# Fitting a nanobody to a bacterial sugar phosphatase

The surface this nanobody covers is built around an exposed stretch of target backbone, with aromatic and aliphatic side chains along it and helices on either side. It belongs to 3-deoxy-D-manno-octulosonate 8-phosphate phosphatase from a Myxococcales bacterium.

Target sequence: MKTPPFHITRAQVAARASRVRLVLVDNDGTLTDGQCYYTARGEEMKVYSLRDGIGVQLLREAGVETAIVSREASEIAARRAETLKLPYTFLGVENKLEHLAQIEATTGFKRDVMAYMGDDVGDLEIMRALSAVSLVGTPADGHGLLRDHAHFISDKPGGHGAFRAFAEWLLAWRA

Starting nanobody: QVQLVESGGGLVQPGRSLRLSCAASGYTFSSLFLAWYRQAPGKQRELVASIFTYDRTNYADSVKGRFTISRDNGKNTVYLQMNSLKPEDTAVYYCNVVTYNYWGQGTQVTVSS

In silico complex, binder last:
Amino acid sequence: MKTPPFHITRAQVAARASRVRLVLVDNDGTLTDGQCYYTARGEEMKVYSLRDGIGVQLLREAGVETAIVSREASEIAARRAETLKLPYTFLGVENKLEHLAQIEATTGFKRDVMAYMGDDVGDLEIMRALSAVSLVGTPADGHGLLRDHAHFISDKPGGHGAFRAFAEWLLAWRA
Amino acid sequence: QVQLVESGGGLVQPGRSLRLSCAASGYTFSSLFLAWYRQAPGKQRELVASIFTYDRTNYADSVKGRFTISRDNGKNTVYLQMNSLKPEDTAVYYCNVVTYNYWGQGTQVTVSS
Repeated sequence: MKTPPFHITRAQVAARASRVRLVLVDNDGTLTDGQCYYTARGEEMKVYSLRDGIGVQLLREAGVETAIVSREASEIAARRAETLKLPYTFLGVENKLEHLAQIEATTGFKRDVMAYMGDDVGDLEIMRALSAVSLVGTPADGHGLLRDHAHFISDKPGGHGAFRAFAEWLLAWRA
Repeated sequence: QVQLVESGGGLVQPGRSLRLSCAASGYTFSSLFLAWYRQAPGKQRELVASIFTYDRTNYADSVKGRFTISRDNGKNTVYLQMNSLKPEDTAVYYCNVVTYNYWGQGTQVTVSS
């Protein structure tokens, strides 16, 4: 039997969930399934789940905002953020953990009120850092290293309601 | 290609005002988050003010009540109005498109008697 790499008590989960004010979320592979449509002009379309949009709304109704943090400087992700009326969006972020200090400075939130959801190795360092002070999750199809470090593993894959599942899980602990 | 041009820096006496401008070319600000940072010699770059979508703003404690960030989407320009300047405000001021993390080249502000 393998010992899980992260362990926190139910009391710790409830306390951390109660503090969450901002959920940081990766775009490709988390809000999308990681695919996009290409033409001769390049990347043309990404597909998002409307269910994840409801997750954003549920969090907002509980006083929790959502922010996309992405390595890609995607205009498509920017438009999705705009349609969801996200107050914060961070694109073209080469190193998400190094950028976290700038996210704290520009938003005024400290990292212990930031939850995170990501799906691939580019999320590992920021998820490890946030797992120490807050709550982190990954989709059902998240990379194995992330699954070993997540407090929550969705039963939904990226782009198919994974973020909504995380949002509902966070909110369930805040009751 | 995005270009950010800061202007409005200079040498001023304490208690006076300056207005910094940052104009973008090749890009529009309509749904972007924008910020001013500053860096004094030997110090780390620090946030001064930020403005997000729907005109939410944030300010460093050291400048609250003295500095105002604003934008004019018609001119594709973000401003920093700096009133009641102090010697401690002396720094290179940088415009930053927070959403994409683009930086200008900076403009020097010197506050000295």

All structures here are computed, and every gain or loss in binding is a prediction rather than a measurement. Residues are numbered sequentially along each chain, not by an antibody scheme. Each step makes two substitutions in the working design, the best nanobody so far, and is compared with it.

## 1. F33V and Y54D

The binder's Phe33, in CDR1, rests on target Pro87, Tyr88 and Thr89, while Tyr54, in CDR2, lies against target Lys85. What happens when both rings go?

Result: The modelled interaction gets much stronger, and this becomes the working design. Val33 keeps only Tyr88, and Asp54 grazes Pro87. The binder's Thr53 and Asn101 gain hydrogen bonds to the backbone of target Leu86 and Gly92, although Asn101 leaves His99 and Gln102. Less bulk may let the nanobody settle differently.

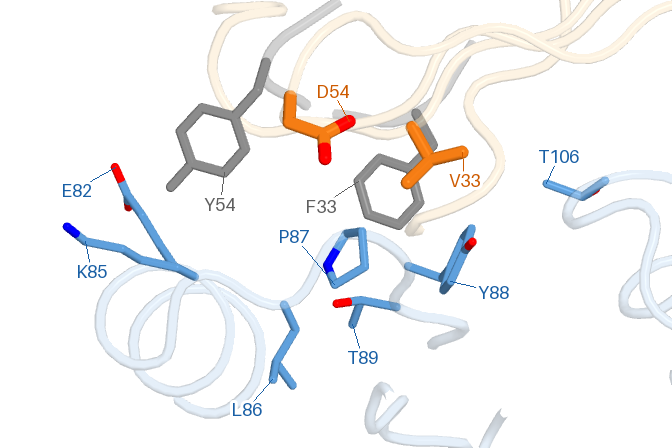
F33V and Y54D near target Lys85, Pro87 and Tyr88, with old side chains gray, new ones orange and target residues blue. Here and below, any dashes link polar atoms that lie close in one sampled model; the description keeps to bonds found in a majority of the models.

## 2. V98Y and Y100R

In CDR3, Val98 touches target Phe90 and Thr106, and Tyr100 covers target Ala73, Ala78 and Leu91. How do a ring and a positive charge fare here?

Result: The variant is predicted to bind far worse, with no reliable placement on the target. Tyrosine may crowd position 98, or arginine may suit the nonpolar patch poorly.

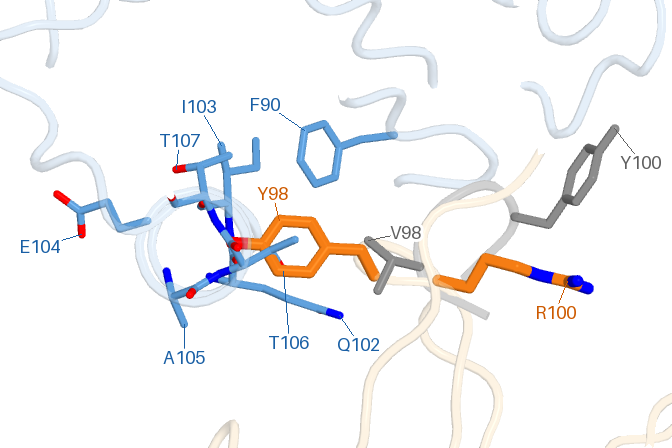
V98Y and Y100R laid onto the earlier pose, with target Phe90, Gln102 and Thr106.

## 3. F52Y and Y100W

Phe52, in CDR2, meets target Tyr88, Thr106 and Thr107, and Tyr100 sits on its alanine and leucine patch. What do larger aromatics do?

Result: The modelled interaction gets weaker. Tyr52 adds hydrogen bonds to the backbone of both threonines, and Trp100 also reaches target Ser74 and Glu75. These extra contacts do not explain the decline.

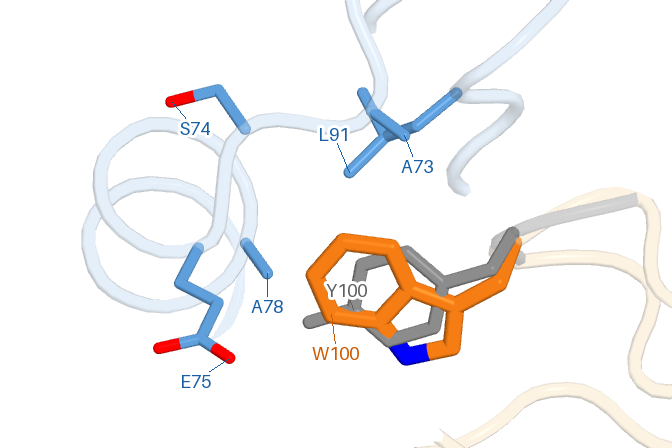
Y100W beside target Ala73, Glu75, Ala78 and Leu91.

## 4. Y27H and N101M

Tyr27, in CDR1, brushes target Glu75, and Asn101, in CDR3, hydrogen-bonds to the backbone of target Gly92. How do histidine and methionine compare?

Result: Predicted binding falls sharply, and the binder's position becomes uncertain. Methionine cannot reproduce asparagine's hydrogen bond, which may be the cause, though His27 could contribute.

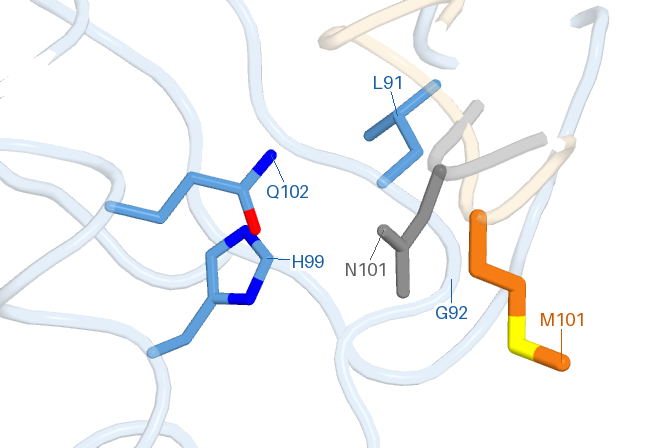
N101M laid onto the earlier pose, near target Gly92 and His99.

## 5. F52N and Y100L

Phe52 still lies against target Tyr88, Thr106 and Thr107, and Tyr100 against Ala73, Ala78 and Leu91. What follows from smaller side chains at both?

Result: This pair is predicted to bind better and is carried forward. Asn52 contacts target Pro87 and Tyr88 and hydrogen-bonds to the latter, while Leu100 only skims its patch. The new polar contact is a plausible source of the gain.

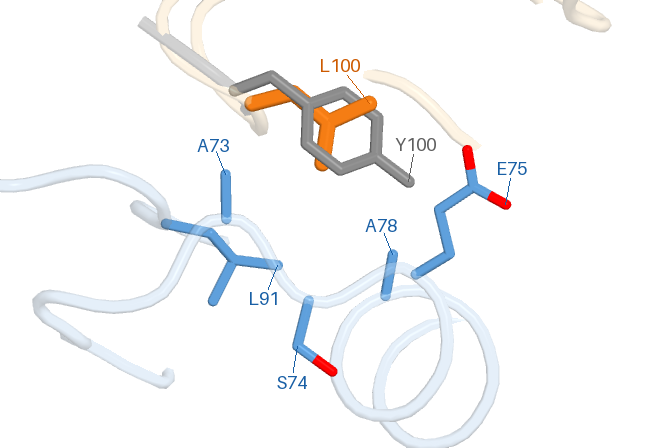
Y100L beside target Ala73, Ala78 and Leu91.

## 6. L100V and N101K

Leu100 lightly touches the patch around target Leu91, and Asn101 both rests on and hydrogen-bonds to target Gly92. Where do valine and lysine lead?

Result: The modelled interaction is far weaker, and no dependable pose emerges. Both replacements of Asn101 accompany large losses, suggesting that its short amide matters, although neither is tested alone.

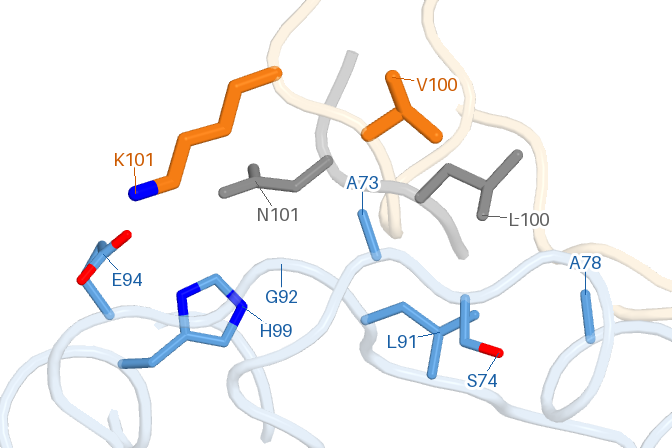
L100V and N101K near target Ala73, Leu91 and Gly92.

## 7. V33L and T53S

Val33 touches target Tyr88. Thr53 hydrogen-bonds to the backbone of target Leu86 and Pro87 and also lies against the proline. What comes of adding a carbon at one position and removing one at the other?

Result: The nanobody is predicted to bind much worse. Leu33 extends to target Phe90, while Ser53 keeps only the Leu86 bond. Threonine's methyl may help seat CDR2, or leucine may be too large.

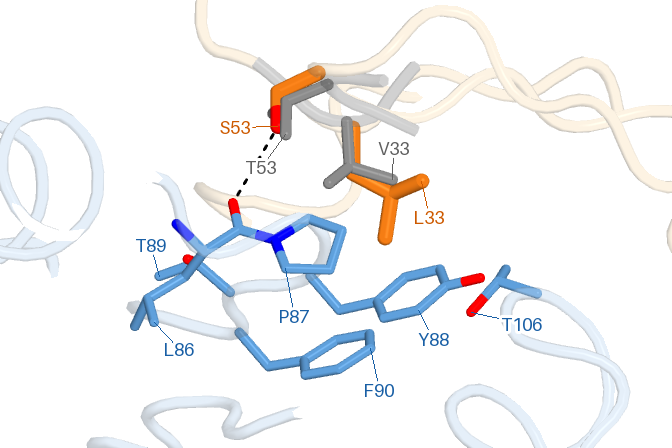
V33L and T53S beside target Leu86, Pro87, Tyr88 and Phe90.

## 8. Y27N and R56K

Tyr27 now leans on target Glu75, and Arg56, in CDR2, forms a salt bridge with target Glu65. How does the interface respond to asparagine and lysine?

Result: Predicted binding is essentially unchanged, and the working design stays. Asn27 has no lasting contact, and Lys56 loses the bridge and just grazes target Tyr88. Neither original contact appears essential.

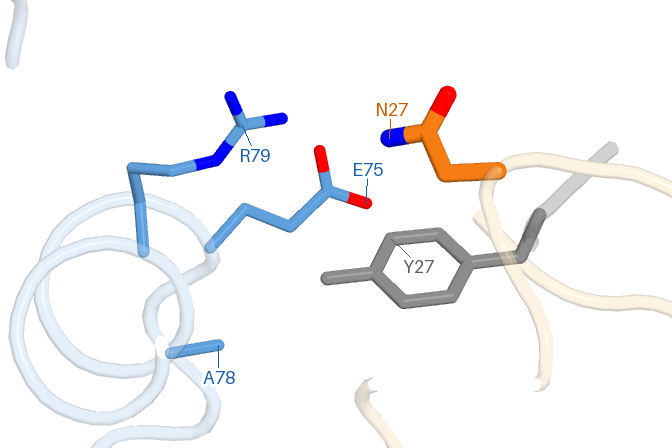
Y27N near target Glu75, Ala78 and Arg79.

## 9. V33M and N52D

Val33 and Asn52 both meet target Tyr88, with Asn52 supplying a hydrogen bond and also touching Pro87. What do a longer side chain and an acid change?

Result: The modelled interaction weakens greatly. Met33 reaches target Phe90, and Asp52 loses the hydrogen bond. The binder's Thr53 lets go of Pro87, and Arg56 loses its salt bridge, suggesting that CDR2 is unseated.

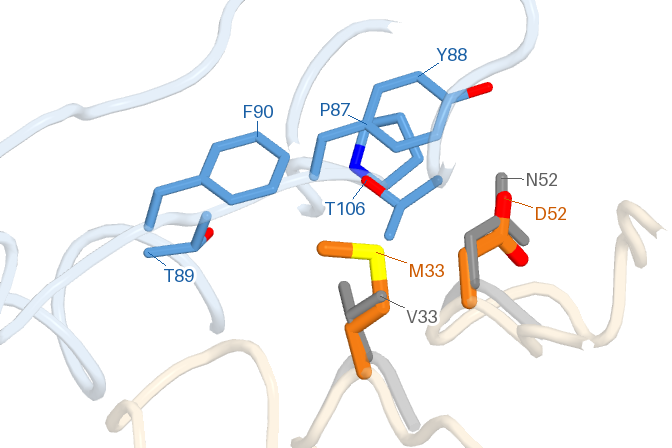
V33M and N52D beside target Pro87, Tyr88 and Phe90.

## 10. S50T and L100I

Ser50, in CDR2, touches target Thr106 and hydrogen-bonds to its backbone, while Leu100 skims the Leu91 patch. How do two close chemical relatives fare?

Result: They are predicted to bind far worse. Thr50 retains serine's contacts, and Ile100 brushes slightly less of the patch. The contacts do little to explain so large a loss, though both new residues branch near the backbone and may fit awkwardly.

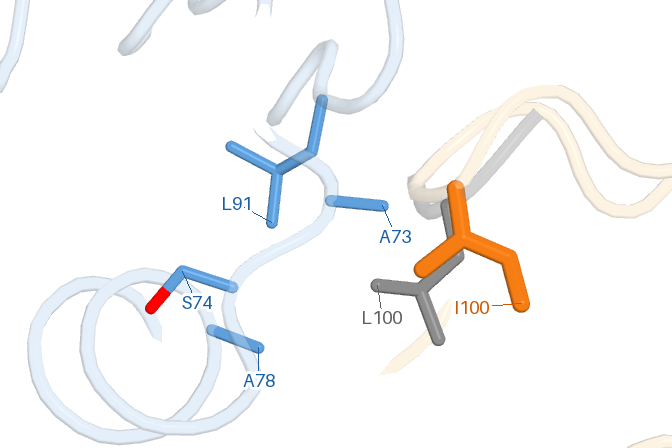
L100I beside target Ala73, Ala78 and Leu91.

## 11. Y27L and L100Y

Tyr27 rests on target Glu75, and Leu100 sits loosely near Ala73, Ala78 and Leu91. What if the two residue types trade places?

Result: The modelled interaction gets stronger, making this the working design. Leu27 has no steady partner, but Tyr100 settles against target Ala73, Glu75, Ala78 and Leu91. The binder's Ser31 also gains a hydrogen bond to target Glu82. The ring probably fills the patch better, which points to Asn52 as the useful change in step 5.

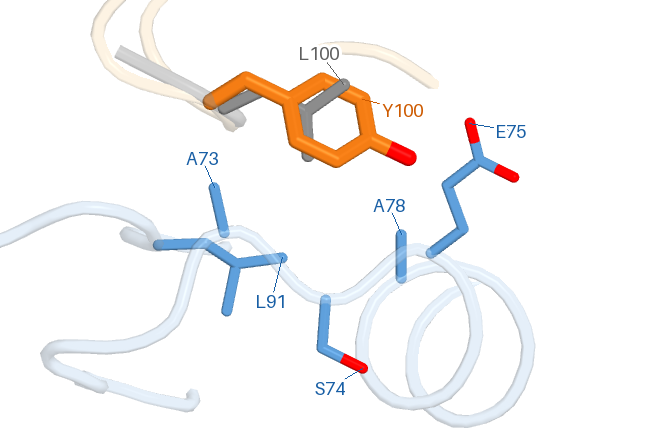
L100Y beside target Ala73, Glu75, Ala78 and Leu91.

## 12. V98L and T99Y

Val98 contacts target Phe90 and Thr106. Thr99 touches target Thr89 and pairs backbone to backbone with Leu91. What does more bulk do in this part of CDR3?

Result: Predicted binding drops steeply, leaving no trustworthy pose. Backbone pairing needs a close approach, which larger side chains may obstruct.

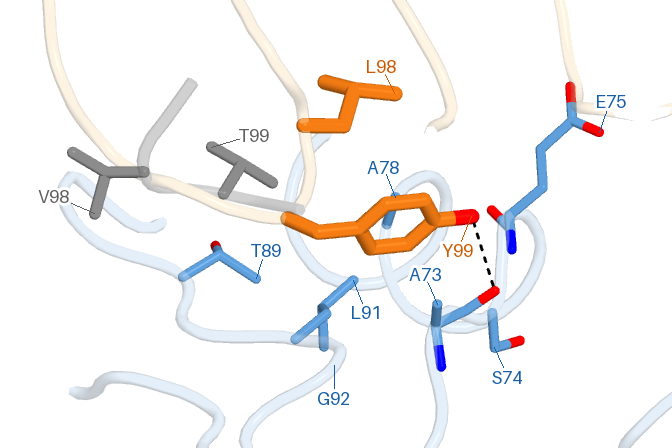
V98L and T99Y near target Thr89, Leu91 and Gly92.

## 13. V33F and N52Y

Val33 touches target Tyr88, and Asn52 hydrogen-bonds to it beside Pro87. How do two aromatics compare?

Result: The variant is predicted to bind much worse. Phe33 spreads onto target Phe90 and Thr106, and Tyr52 trades the Tyr88 bond for bonds to the backbone of Thr106 and Thr107. The binder's Asn101 loses its Gly92 bond, so the added bulk may shift CDR3 as well.

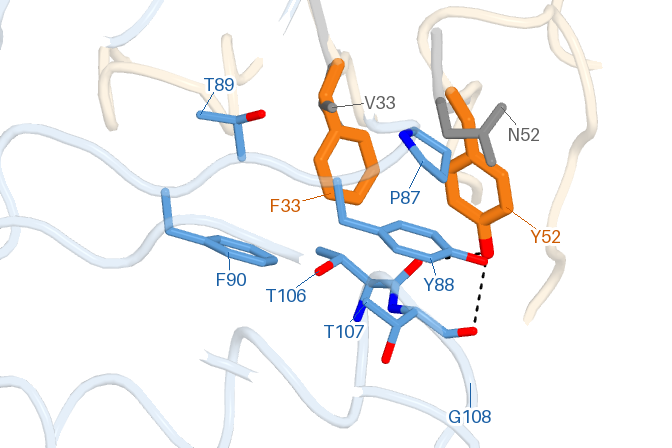
V33F and N52Y beside target Tyr88, Phe90, Thr106 and Thr107.

## 14. N52F and Y100K

Asn52 engages target Pro87 and Tyr88, and Tyr100 covers the patch bordered by target Glu75. What happens with phenylalanine at the first site and lysine at the second?

Result: The modelled interaction gets far weaker, and the binder cannot be placed with confidence. Phe52 is tolerated in earlier designs, so lysine on a largely nonpolar patch is the likelier culprit, despite the nearby acid.

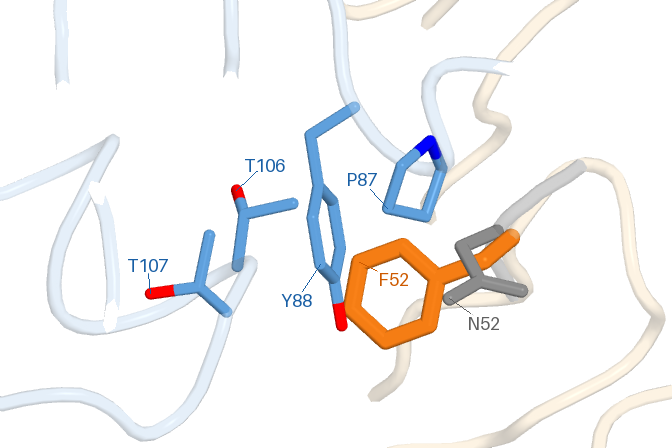
N52F laid onto the earlier pose, near target Pro87, Tyr88 and Thr106.

## 15. S31Y and Y100L

Ser31, in CDR1, hydrogen-bonds to target Glu82, while Tyr100 spans Ala73, Glu75, Ala78 and Leu91. What if the tyrosine sits at position 31 instead?

Result: This design is predicted to bind worse. Tyr31 touches target Ala78 and Glu82 without the hydrogen bond, and Leu100 keeps only Leu91. Either loss could account for the decline.

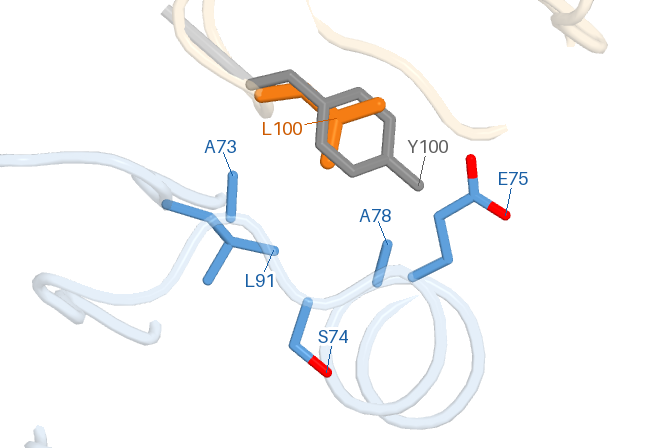
Y100L near target Ala73, Glu75, Ala78 and Leu91.

## 16. S50D and N52G

Ser50 hydrogen-bonds to the backbone of target Thr106, and Asn52 to target Tyr88. How do aspartate and glycine behave there?

Result: A large loss of binding is predicted, with no settled pose. Aspartate cannot ordinarily donate a hydrogen bond as serine does, and glycine has no side chain, so both links may be lost.

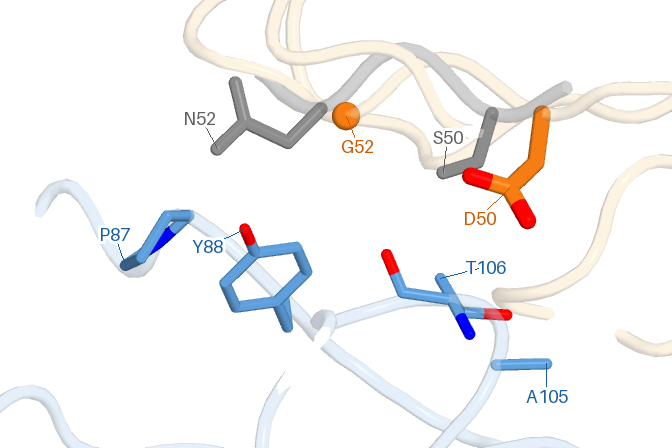
S50D and N52G near target Pro87, Tyr88, Ala105 and Thr106.

## 17. R56V and Y100Q

Arg56 pairs with target Glu65, and Tyr100 lies across the Leu91 patch. What do valine and glutamine bring?

Result: The modelled interaction is much weaker, and its geometry is uncertain. Since step 8 loses the salt bridge without evident cost, suspicion falls on polar Gln100, though Val56 may contribute.

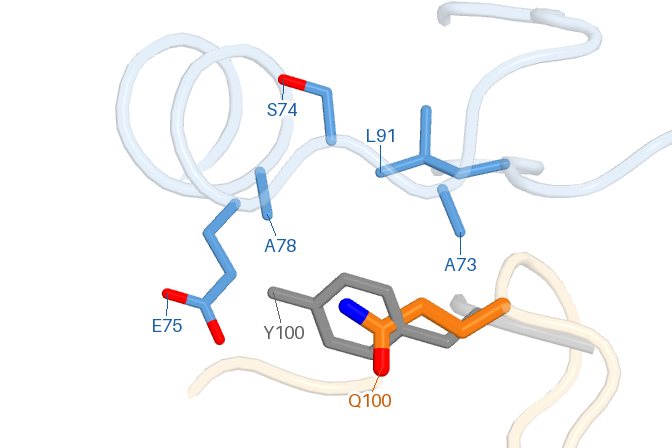
Y100Q laid onto the earlier pose, beside target Ala73, Glu75, Ala78 and Leu91.

## What this target wants from a binder

The best design comes from step 11 and carries Y27L, F33V, F52N and Y54D. It is predicted to bind far better than the starting nanobody, with a confidently modelled interface.

Final nanobody: QVQLVESGGGLVQPGRSLRLSCAASGLTFSSLVLAWYRQAPGKQRELVASINTDDRTNYADSVKGRFTISRDNGKNTVYLQMNSLKPEDTAVYYCNVVTYNYWGQGTQVTVSS

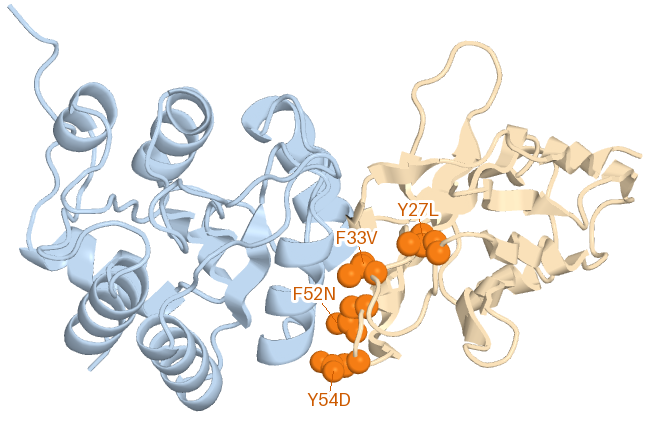
The final complex, with the target pale blue, the binder pale orange and side chains that differ from the start as orange spheres.

The predictions favor a close fit along target Leu86 to Gly92, held by backbone hydrogen bonds from the binder's Thr53, Thr99 and Asn101. Ser50 and Asn58 bond to the target backbone at Thr106 and Ala105, and Ser31 bonds to target Glu82.

Near target Tyr88 and Phe90, they favor compact side chains: valine at binder positions 33 and 98, and a neutral, hydrogen-bonding asparagine at 52. The place for a ring is position 100, where tyrosine covers target Ala73, Ala78 and Leu91. The binder's Tyr27 contact and Arg56 salt bridge seem less important.

The predictions disfavor extra bulk at binder positions 33, 98 and 99, acids at 50 and 52, charged or amide side chains at 100, and replacing Asn101. Because every substitution comes with a partner, these preferences are inferences from paired changes.